The target is a fluoroacetyl-CoA-specific thioesterase-like domain-containing protein.

Target sequence: MSRLRPGLVGEVEAEVTEGMLAPGGRRVLSTPSMIGLMEGASTRAVDHLLPEGWLTVGYLVNVRHLAAAPLGSRVRARAELIEADGRRLVFRVEAWQGDKKLGEGIHERRIVELRRFLERAGGQ

Starting nanobody, numbered sequentially along the chain like the target: EVQLVESGGGQVETGGSLRLSCQASGSILVIQLMAWFRQRPGKEREFVATIKAARGTVTYGSSVKGRFTISRDNAKSTVYLQMNSLKPEDTAVYYCYAFYGRSPSWGQGTQVTVSS

The predicted pose of the binder on its target:
């Protein structure tokens, strides 16, 4: 059985596209999209270590959006697992454009059973 | 956001084959898994097949195992459902599904009709 331990790191790098922009016609990375990149980095830190039939789902997001990143810029999210307690995972998350910090905070995920998750997604 | 576009649906005779495609766009690097669901006439939407992003692990619903194959082409950001040995019971609207972060994305659905 694999053990998830603090110190695992995941990263996602992406270009800011039209579908990632803030509402209201502003041409900058939206807060929800920044959070999505942070969640993606978190899953890349741990998902490959889970047993078959399991995945993680987002549970808590507590982040600050500190700076804007314009359309077309390259941004990077980084997540570090800082606590693993049963099915509860806690990550420190950050997002960057070069050396400019775009955001930071805490993200929690829960390990859940894939079949039950998919059944809820389809059938409710 | 992730957008999903399905194609490949249609009408086919019992025993025939179809291949469904689902092209993903947008924030595709954050997708944890992609899947196919279907809704048969008068039934609730049900899971058909899934492929995890991490290791490409696949899982199938019991009614399609052995007949359907899910696969992906990362270069095209596309997931496929190869449906062989089709039966009238496979008649349904088939939906592409992507899960990332807190929200799923669903495709618009594509109709598959299997005639006797």
């Amino acid at each position: 059985m694999s053990r998830l331990r603090p110190g695992l790191v995941g990263e996602v790098e992406a270009e800011v596209t039209e579908g990632m922009l803030a509402p209201g016609g502003r041409r900058v990375l939206s807060t929800p999209s920044m959070i999505g990149l942070m969640e993606g980095a978190s899953t890349r830190a741990v998902d490959h270590l889970l047993p078959e039939g399991w995945l993680t789902v987002g549970y808590l997001v507590n982040v600050r959006h500190l700076a804007a990143a314009p359309l077309g810029s390259r941004v990077r999210a980084r997540a570090e697992l800082i606590e693993a307690d049963g099915r509860r995972l806690v990550f420190r998350v950050e997002a960057w454009q070069g050396d400019k910090k775009l955001g930071e905070g805490i993200h929690e995920r829960r390990i859940v059973e894939l079949r039950r998750f998919l059944e809820r997604a389809g059938g409710q | 956001e992730v957008q999903l576009v399905e194609s490949g649906g249609g009408q086919v005779e019992t025993g025939g084959s179809l291949r469904l495609s689902c092209q993903a766009s947008g924030s595709i690097l954050v997708i944890q898994l992609m899947a196919w669901f279907r809704q048969r006439p008068g039934k609730e939407r049900e899971f058909v097949a899934t492929i995890k992003a991490a290791r490409g692990t696949v899982t199938y619903g019991s009614s399609v195992k052995g007949r359907f194959t899910i696969s992906r082409d990362n270069a095209k950001s596309t997931v496929y459902l190869q449906m062989n040995s089709l039966k009238p019971e496979d008649t349904a609207v088939y939906y592409c599904y992507a899960f990332y972060g807190r929200s799923p994305s669903w495709g618009q659905g594509t109709q598959v009709t299997v005639s006797s």

All structures and effects on binding here are computed, not measured, and reflect how a structure prediction model judges the interface.

What does Q32W+T57R do to the starting nanobody? The pair is predicted to be severely damaging, so the start remains the incumbent, the best design so far. The binder's Q32, in CDR1, rests against target T43 and hydrogen bonds to D47, R109 and the backbone of T56, while its T57, in CDR2, touches target E52. The mutant cannot be placed reliably on the target. Bulky tryptophan may be unable to fit glutamine's polar site, but this step cannot separate the two mutations.

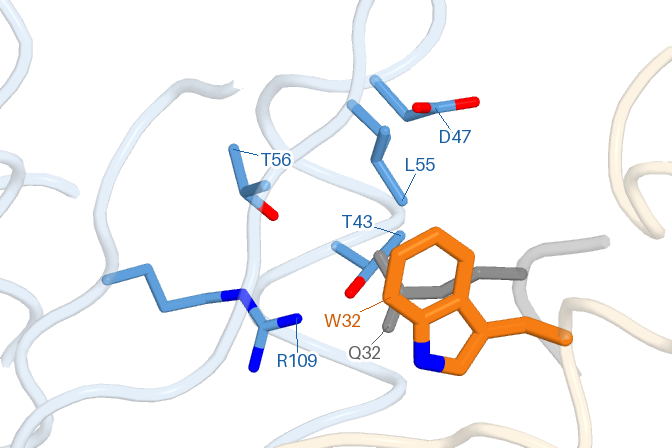
Q32W beside target T43, D47, T56 and R109, with the old side chain in gray, the new one in orange and target residues in blue. Each close-up shows one of several predicted models, with close polar atoms joined by dashes; the discussion ignores those that don't recur across predictions.

How does V30I, in CDR1, compare? It is predicted to be tolerated, with no real gain, and the incumbent stays. The binder's V30 lies against L37 and G40 on a target helix, and isoleucine touches G36 and G40 instead. Glycines leave a helix surface open, which probably gives room for either branched, nonpolar side chain.

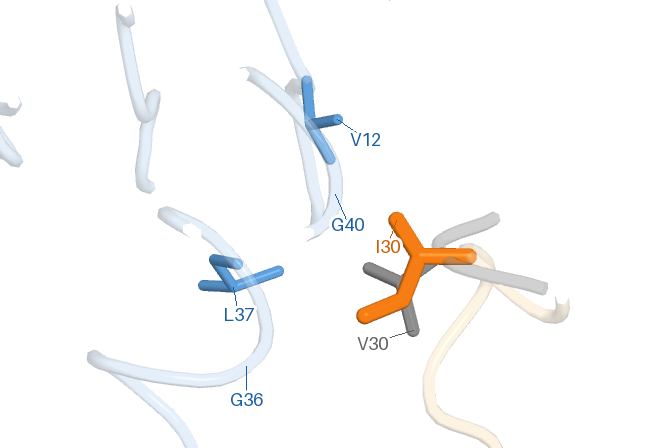
V30I with target V12, G36, L37 and G40.

What follows from F99L in CDR3? This is a much poorer predicted binder and is dropped. The binder's F99 spans a hydrophobic patch of target L55, V57 and F117, of which leucine reaches only F117. Other contacts rearrange: binder L29 trades its backbone bond to target R44 for contact with M20 and L37, binder K52 gains a salt bridge to target D47, and binder V30 and Q32 leave target G40 and T43, respectively. The gains apparently cannot replace a broad ring across the patch.

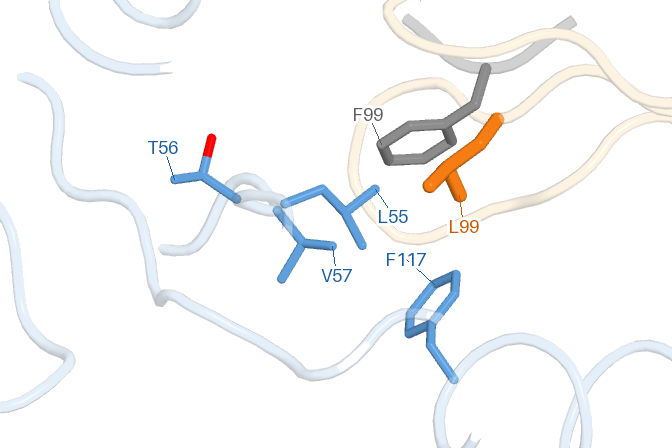
F99L with target L55, V57 and F117.

What is the effect of V58T in CDR2? It is predicted to improve binding and becomes part of the incumbent. Neither valine nor threonine holds a lasting contact with the target. Elsewhere, binder V30 picks up target V12, and binder R55 comes near the like-charged target R3. These shifts do not clearly explain the gain, so the added hydroxyl may act indirectly, within the nanobody.

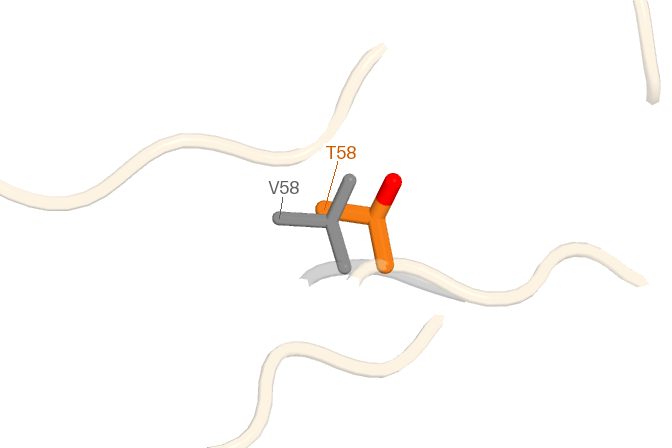
V58T, with no target residue near enough to be drawn.

How does the new incumbent respond to L33P in CDR1? The mutation is predicted to impair binding badly and is discarded. The binder's L33 only grazes target L55, L114 and L118, yet with proline there is no dependable model of the complex. Proline restricts the backbone and removes its amide hydrogen, so the likely cause is distortion next to the binder's Q32, more than the loss of those light contacts.

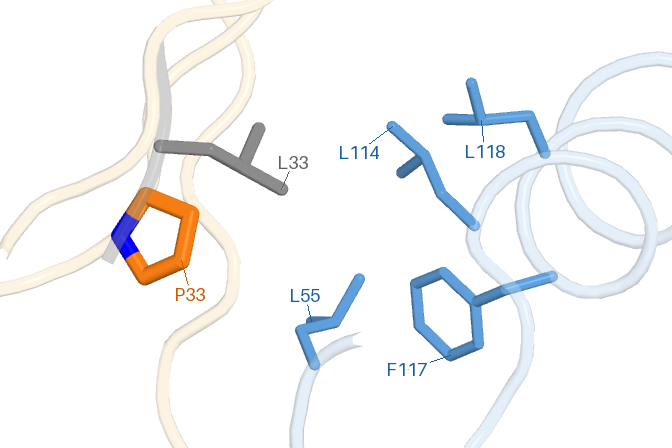
L33P with target L55, L114, F117 and L118.

What happens with L29N+R102S, in CDR1 and CDR3? The design is far superior by the score, and both mutations join V58T in the incumbent. Binder L29 has no persistent contact at this stage, whereas N29 hydrogen bonds to the backbone of target E13 and uses its own backbone to bond to target R44. Binder R102 merely brushes target E39, while S102 hydrogen bonds to it. Short polar side chains seem to suit both spots, though the credit belongs to the pair.

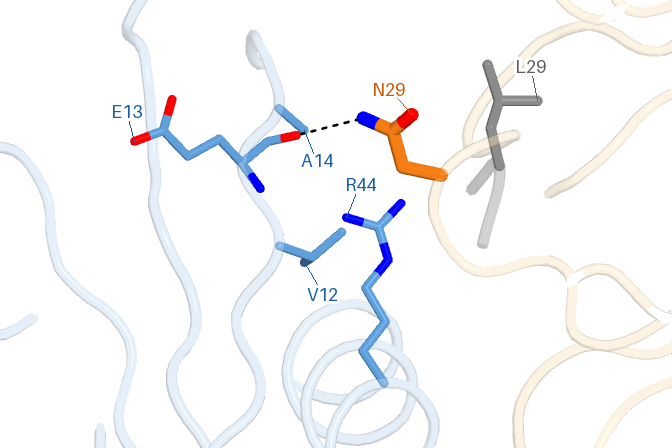
L29N with target V12, E13, A14 and R44.

Where does R55K, in CDR2, leave the design? Predicted binding is essentially unchanged, and arginine is kept. Both side chains hydrogen bond to the backbone of target H48. Lysine also leans on that histidine and no longer sits close to the positive target R3, but binder Q32 loses its bond to target D47 and binder A54 loses touch with H48. The small gains and losses may cancel.

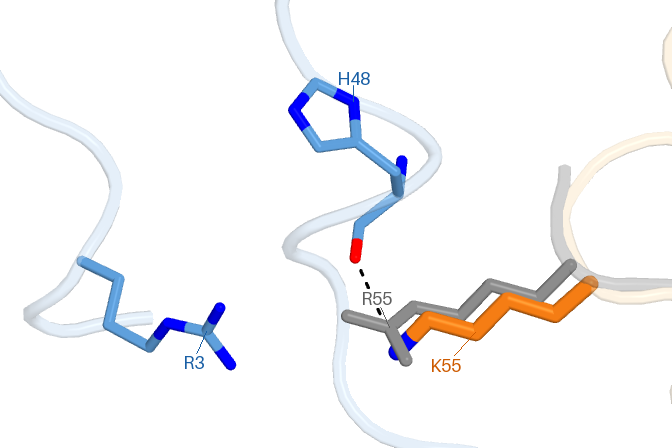
R55K with target R3 and H48.

What does V30I do now that N29, T58 and S102 are in place? It is again neutral in the prediction and is not adopted. Where the binder's valine touches target L37 and G40, isoleucine this time touches V12 and G40. The extra carbon seems to change which neighbors are reached without improving the fit.

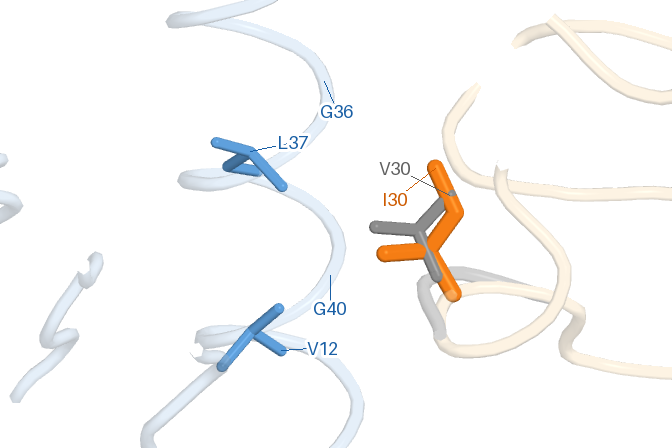
V30I with target V12, G36, L37 and G40.

How does Q32L fare? It is predicted to be strongly damaging, and the incumbent stands. Leucine keeps the contact with target T43 but cannot make glutamine's hydrogen bonds to target D47, R109 and the T56 backbone. Binder N29 also loses its bond to target E13, and binder A54 its contact with target H48. Since leucine is close to glutamine in size, the result points to the amide, which can both donate and accept hydrogen bonds, as what this site needs.

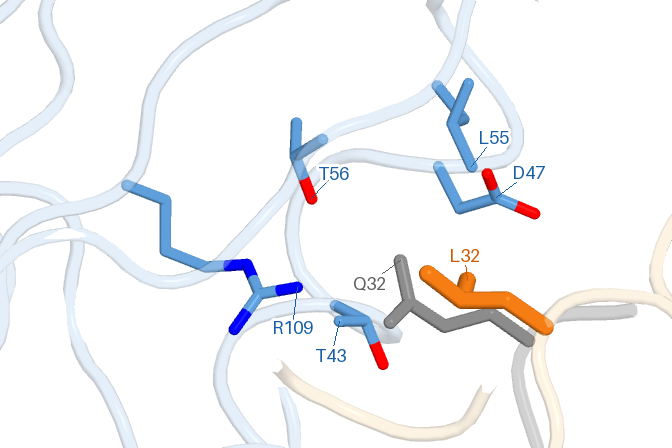
Q32L with target T43, D47, T56 and R109.

What comes of F99H? It gives a poorer predicted binder, so phenylalanine stays. Like leucine before it, histidine keeps target F117 and loses L55 and V57. Its ring is smaller and more polar, which suggests that aromatic character alone is not enough: the side chain has to be broad and nonpolar to cover this patch.

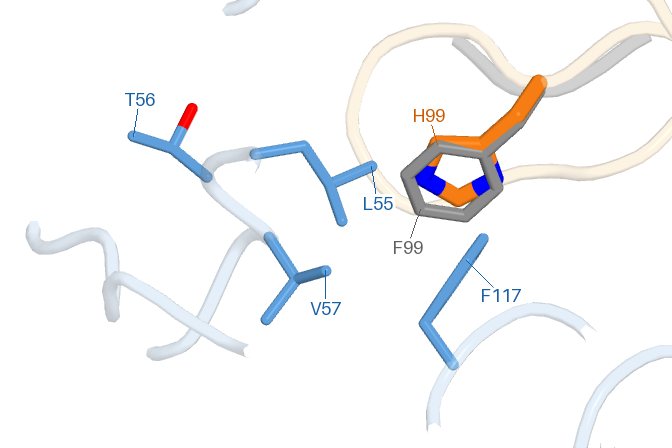
F99H with target L55, V57 and F117.

What is the result of N29V+T57S? The pair is predicted to be tolerated but offers no advantage, and neither mutation is carried forward. Binder V29 loses the side-chain bond to the backbone of target E13 while keeping the backbone bond to target R44. Binder S57 touches target E52 just as threonine does. Unless the mutations offset each other, the E13 bond is dispensable, hinting that R102S may account for much of the earlier gain.

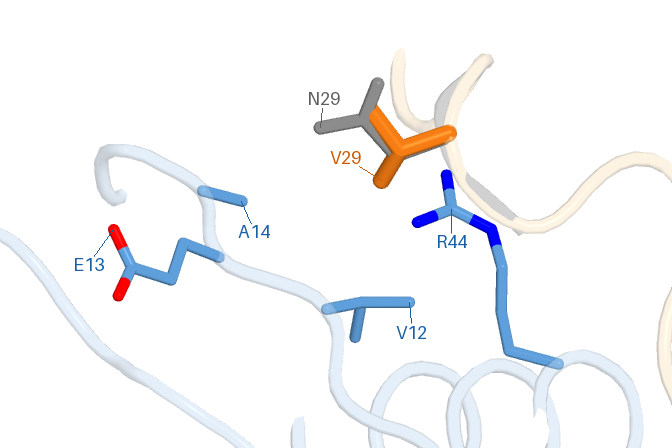
N29V with target V12, E13, A14 and R44.

How does Y97L, in CDR3, affect the complex? It is far inferior by the score and is set aside. The binder's Y97 lies against A121 on the target's C-terminal helix. Leucine holds no stable contact, and the nanobody shifts on the target. Binder N29, V30 and Q32 gain contacts with target L37, G36 and L55, respectively, while losing those with E13, G40 and R109. Tyrosine's long ring may therefore help set the orientation of the whole binder.

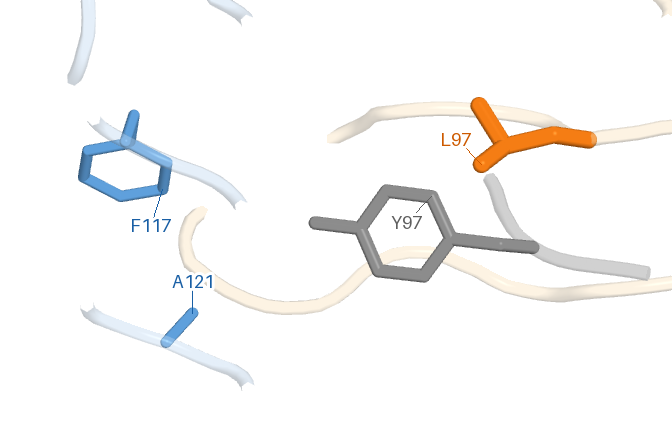
Y97L with target F117 and A121.

What about Y97E+F99N? A large loss of predicted binding follows, and the incumbent is unchanged. The binder's original rings cover target A121 and the L55, V57 and F117 patch, and without them no trustworthy bound arrangement emerges. A charged and a polar side chain are probably poor partners for this nonpolar surface. Their separate shares are unknown, although other substitutions at each position are damaging on their own.

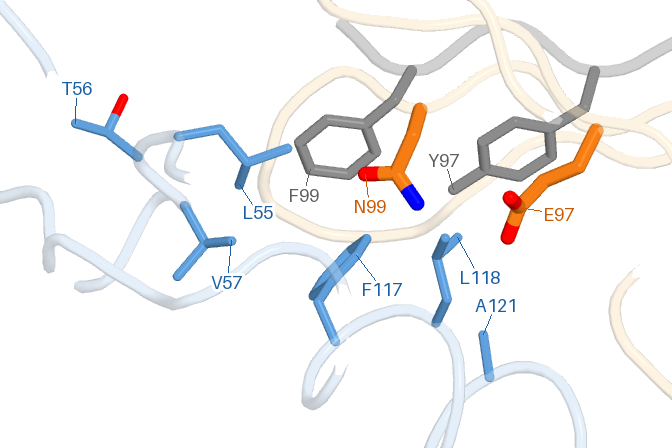
Y97E+F99N with target L55, V57, F117, L118 and A121.

What does V30D do? It is predicted to impair binding and is not kept. Aspartate still touches target G40 but gives up L37. Binder N29 loses its bond to target E13 and binder A54 its contact with target D47, while binder K52 gains a contact with target L114. With isoleucine tolerated here, the likely problem is a charge placed against a mostly nonpolar stretch of helix.

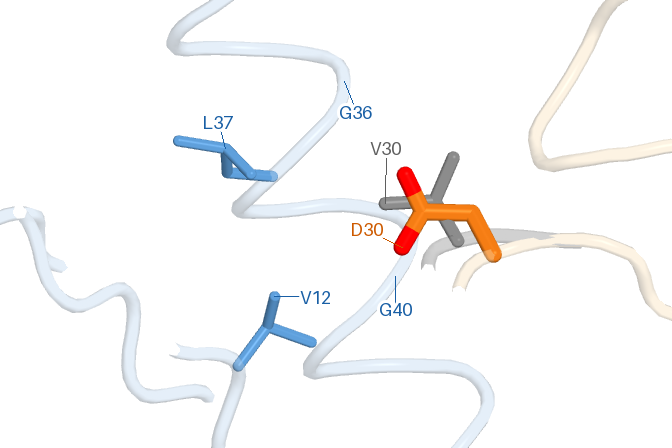
V30D with target V12, G36, L37 and G40.

How does S102Q compare with the incumbent? It is inferior by the score, and serine remains. The binder's S102 hydrogen bonds to target E39, whereas glutamine lies against target G58 instead. The neighboring binder G101 also loses its backbone bond to target R109. Polarity alone seems insufficient, as the longer side chain may overshoot E39 and disturb the loop.

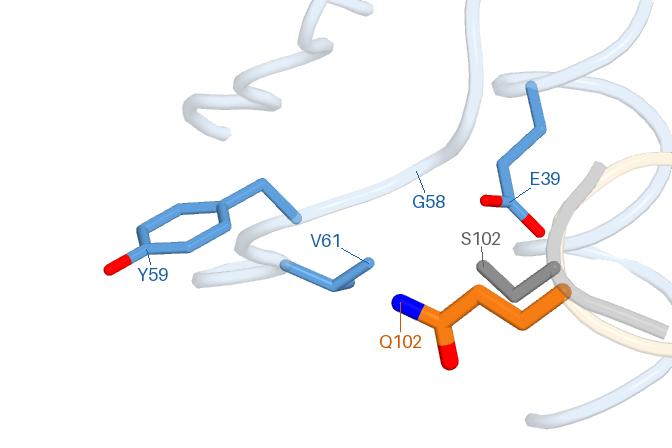
S102Q with target E39, G58, Y59 and V61.

What happens when Y97G is introduced? The mutation is predicted to be highly damaging and is dropped. Glycine has no side chain to reach target A121. Binder F99 picks up that contact but loses target L55, and binder A54 and R55 both lose their hold on target H48. As with leucine at binder position 97, the effects spread, suggesting that tyrosine supports the interface beyond the spot it touches.

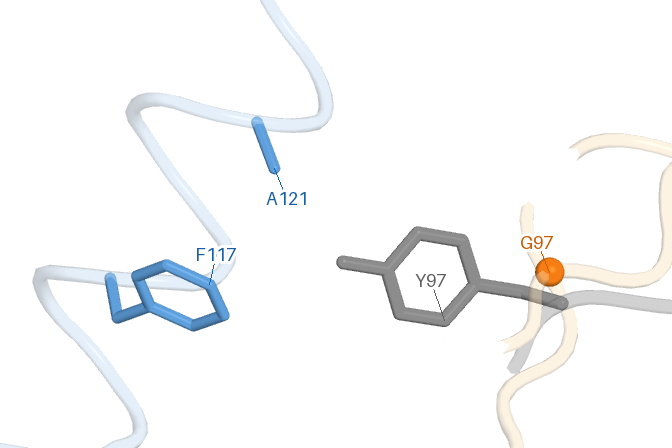
Y97G with target F117 and A121.

What does P104S, in CDR3, bring? It is predicted to be advantageous and enters the incumbent. Neither proline nor serine makes a sustained contact with the target, so the contacts do not explain the gain. One possibility is that a less constrained backbone lets CDR3 settle more comfortably.

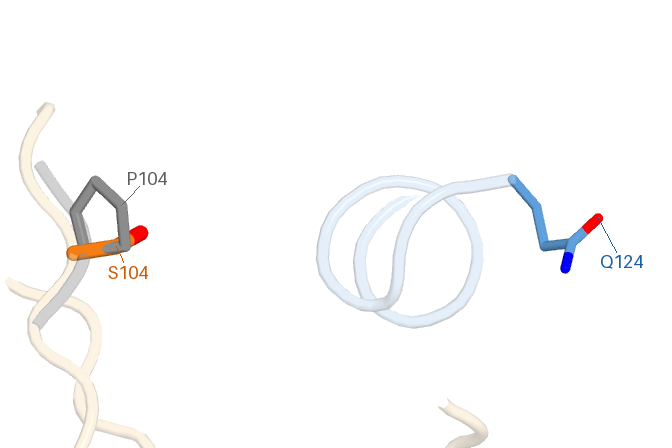
P104S with target Q124.

And how does S102Y fare? It yields a poorer predicted binder, leaving the incumbent in place. The binder's S102 now bonds to target E39 through both side chain and backbone, and tyrosine replaces these bonds with simple contact against target E39 and V61. Binder G101 loses its backbone bonds to target G58 and R109. As with glutamine, a larger side chain appears to keep this part of the loop from seating closely.

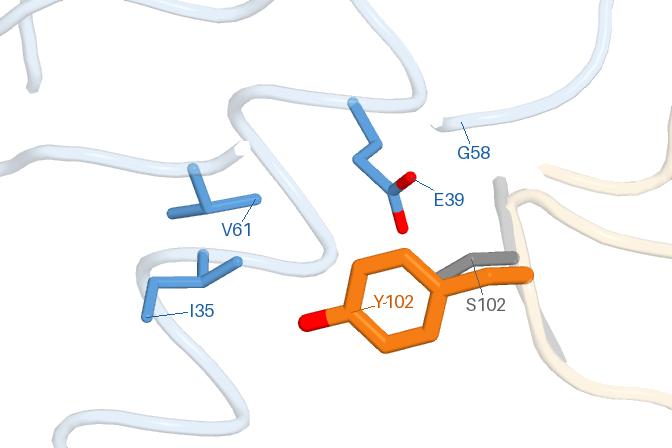
S102Y with target I35, E39, G58 and V61.

The best design overall carries L29N+V58T+R102S+P104S. It is a far better predicted binder than the start, and its interface is modelled with confidence.

Final sequence: EVQLVESGGGQVETGGSLRLSCQASGSINVIQLMAWFRQRPGKEREFVATIKAARGTTTYGSSVKGRFTISRDNAKSTVYLQMNSLKPEDTAVYYCYAFYGSSSSWGQGTQVTVSS

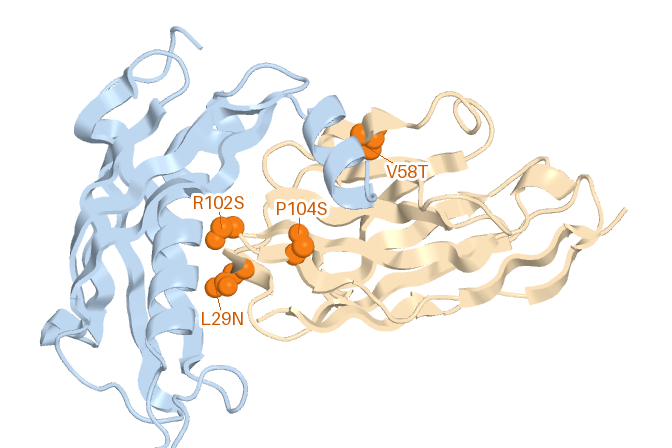
The whole final complex, with the target in pale blue, the binder in pale orange and the side chains that differ from the start as orange spheres.

What, then, does this target want from a binder? The predictions favor two aromatic side chains in CDR3: F99 across target L55, V57 and F117, and Y97 against target A121. The binder's F37, F47, T50 and W106 add to the cover of that C-terminal helix around L118 and A121, though they are not varied here. On the polar side, the predictions favor glutamine at binder position 32, bonding to target D47, R109 and the T56 backbone. They also favor a small serine at binder position 102, which bonds to target E39 and appears to let binder G101 reach target G58 and R109.

Other binder positions look more forgiving. Position 30 takes valine or isoleucine, position 55 takes arginine or lysine, and valine at 29 together with serine at 57 is tolerated. T58 and S104 help in the predictions without any lasting target contact. The changes to avoid are smaller or more polar replacements for the rings at 97 and 99, loss of the amide at 32, a negative charge at 30, proline at 33 and a larger side chain at 102.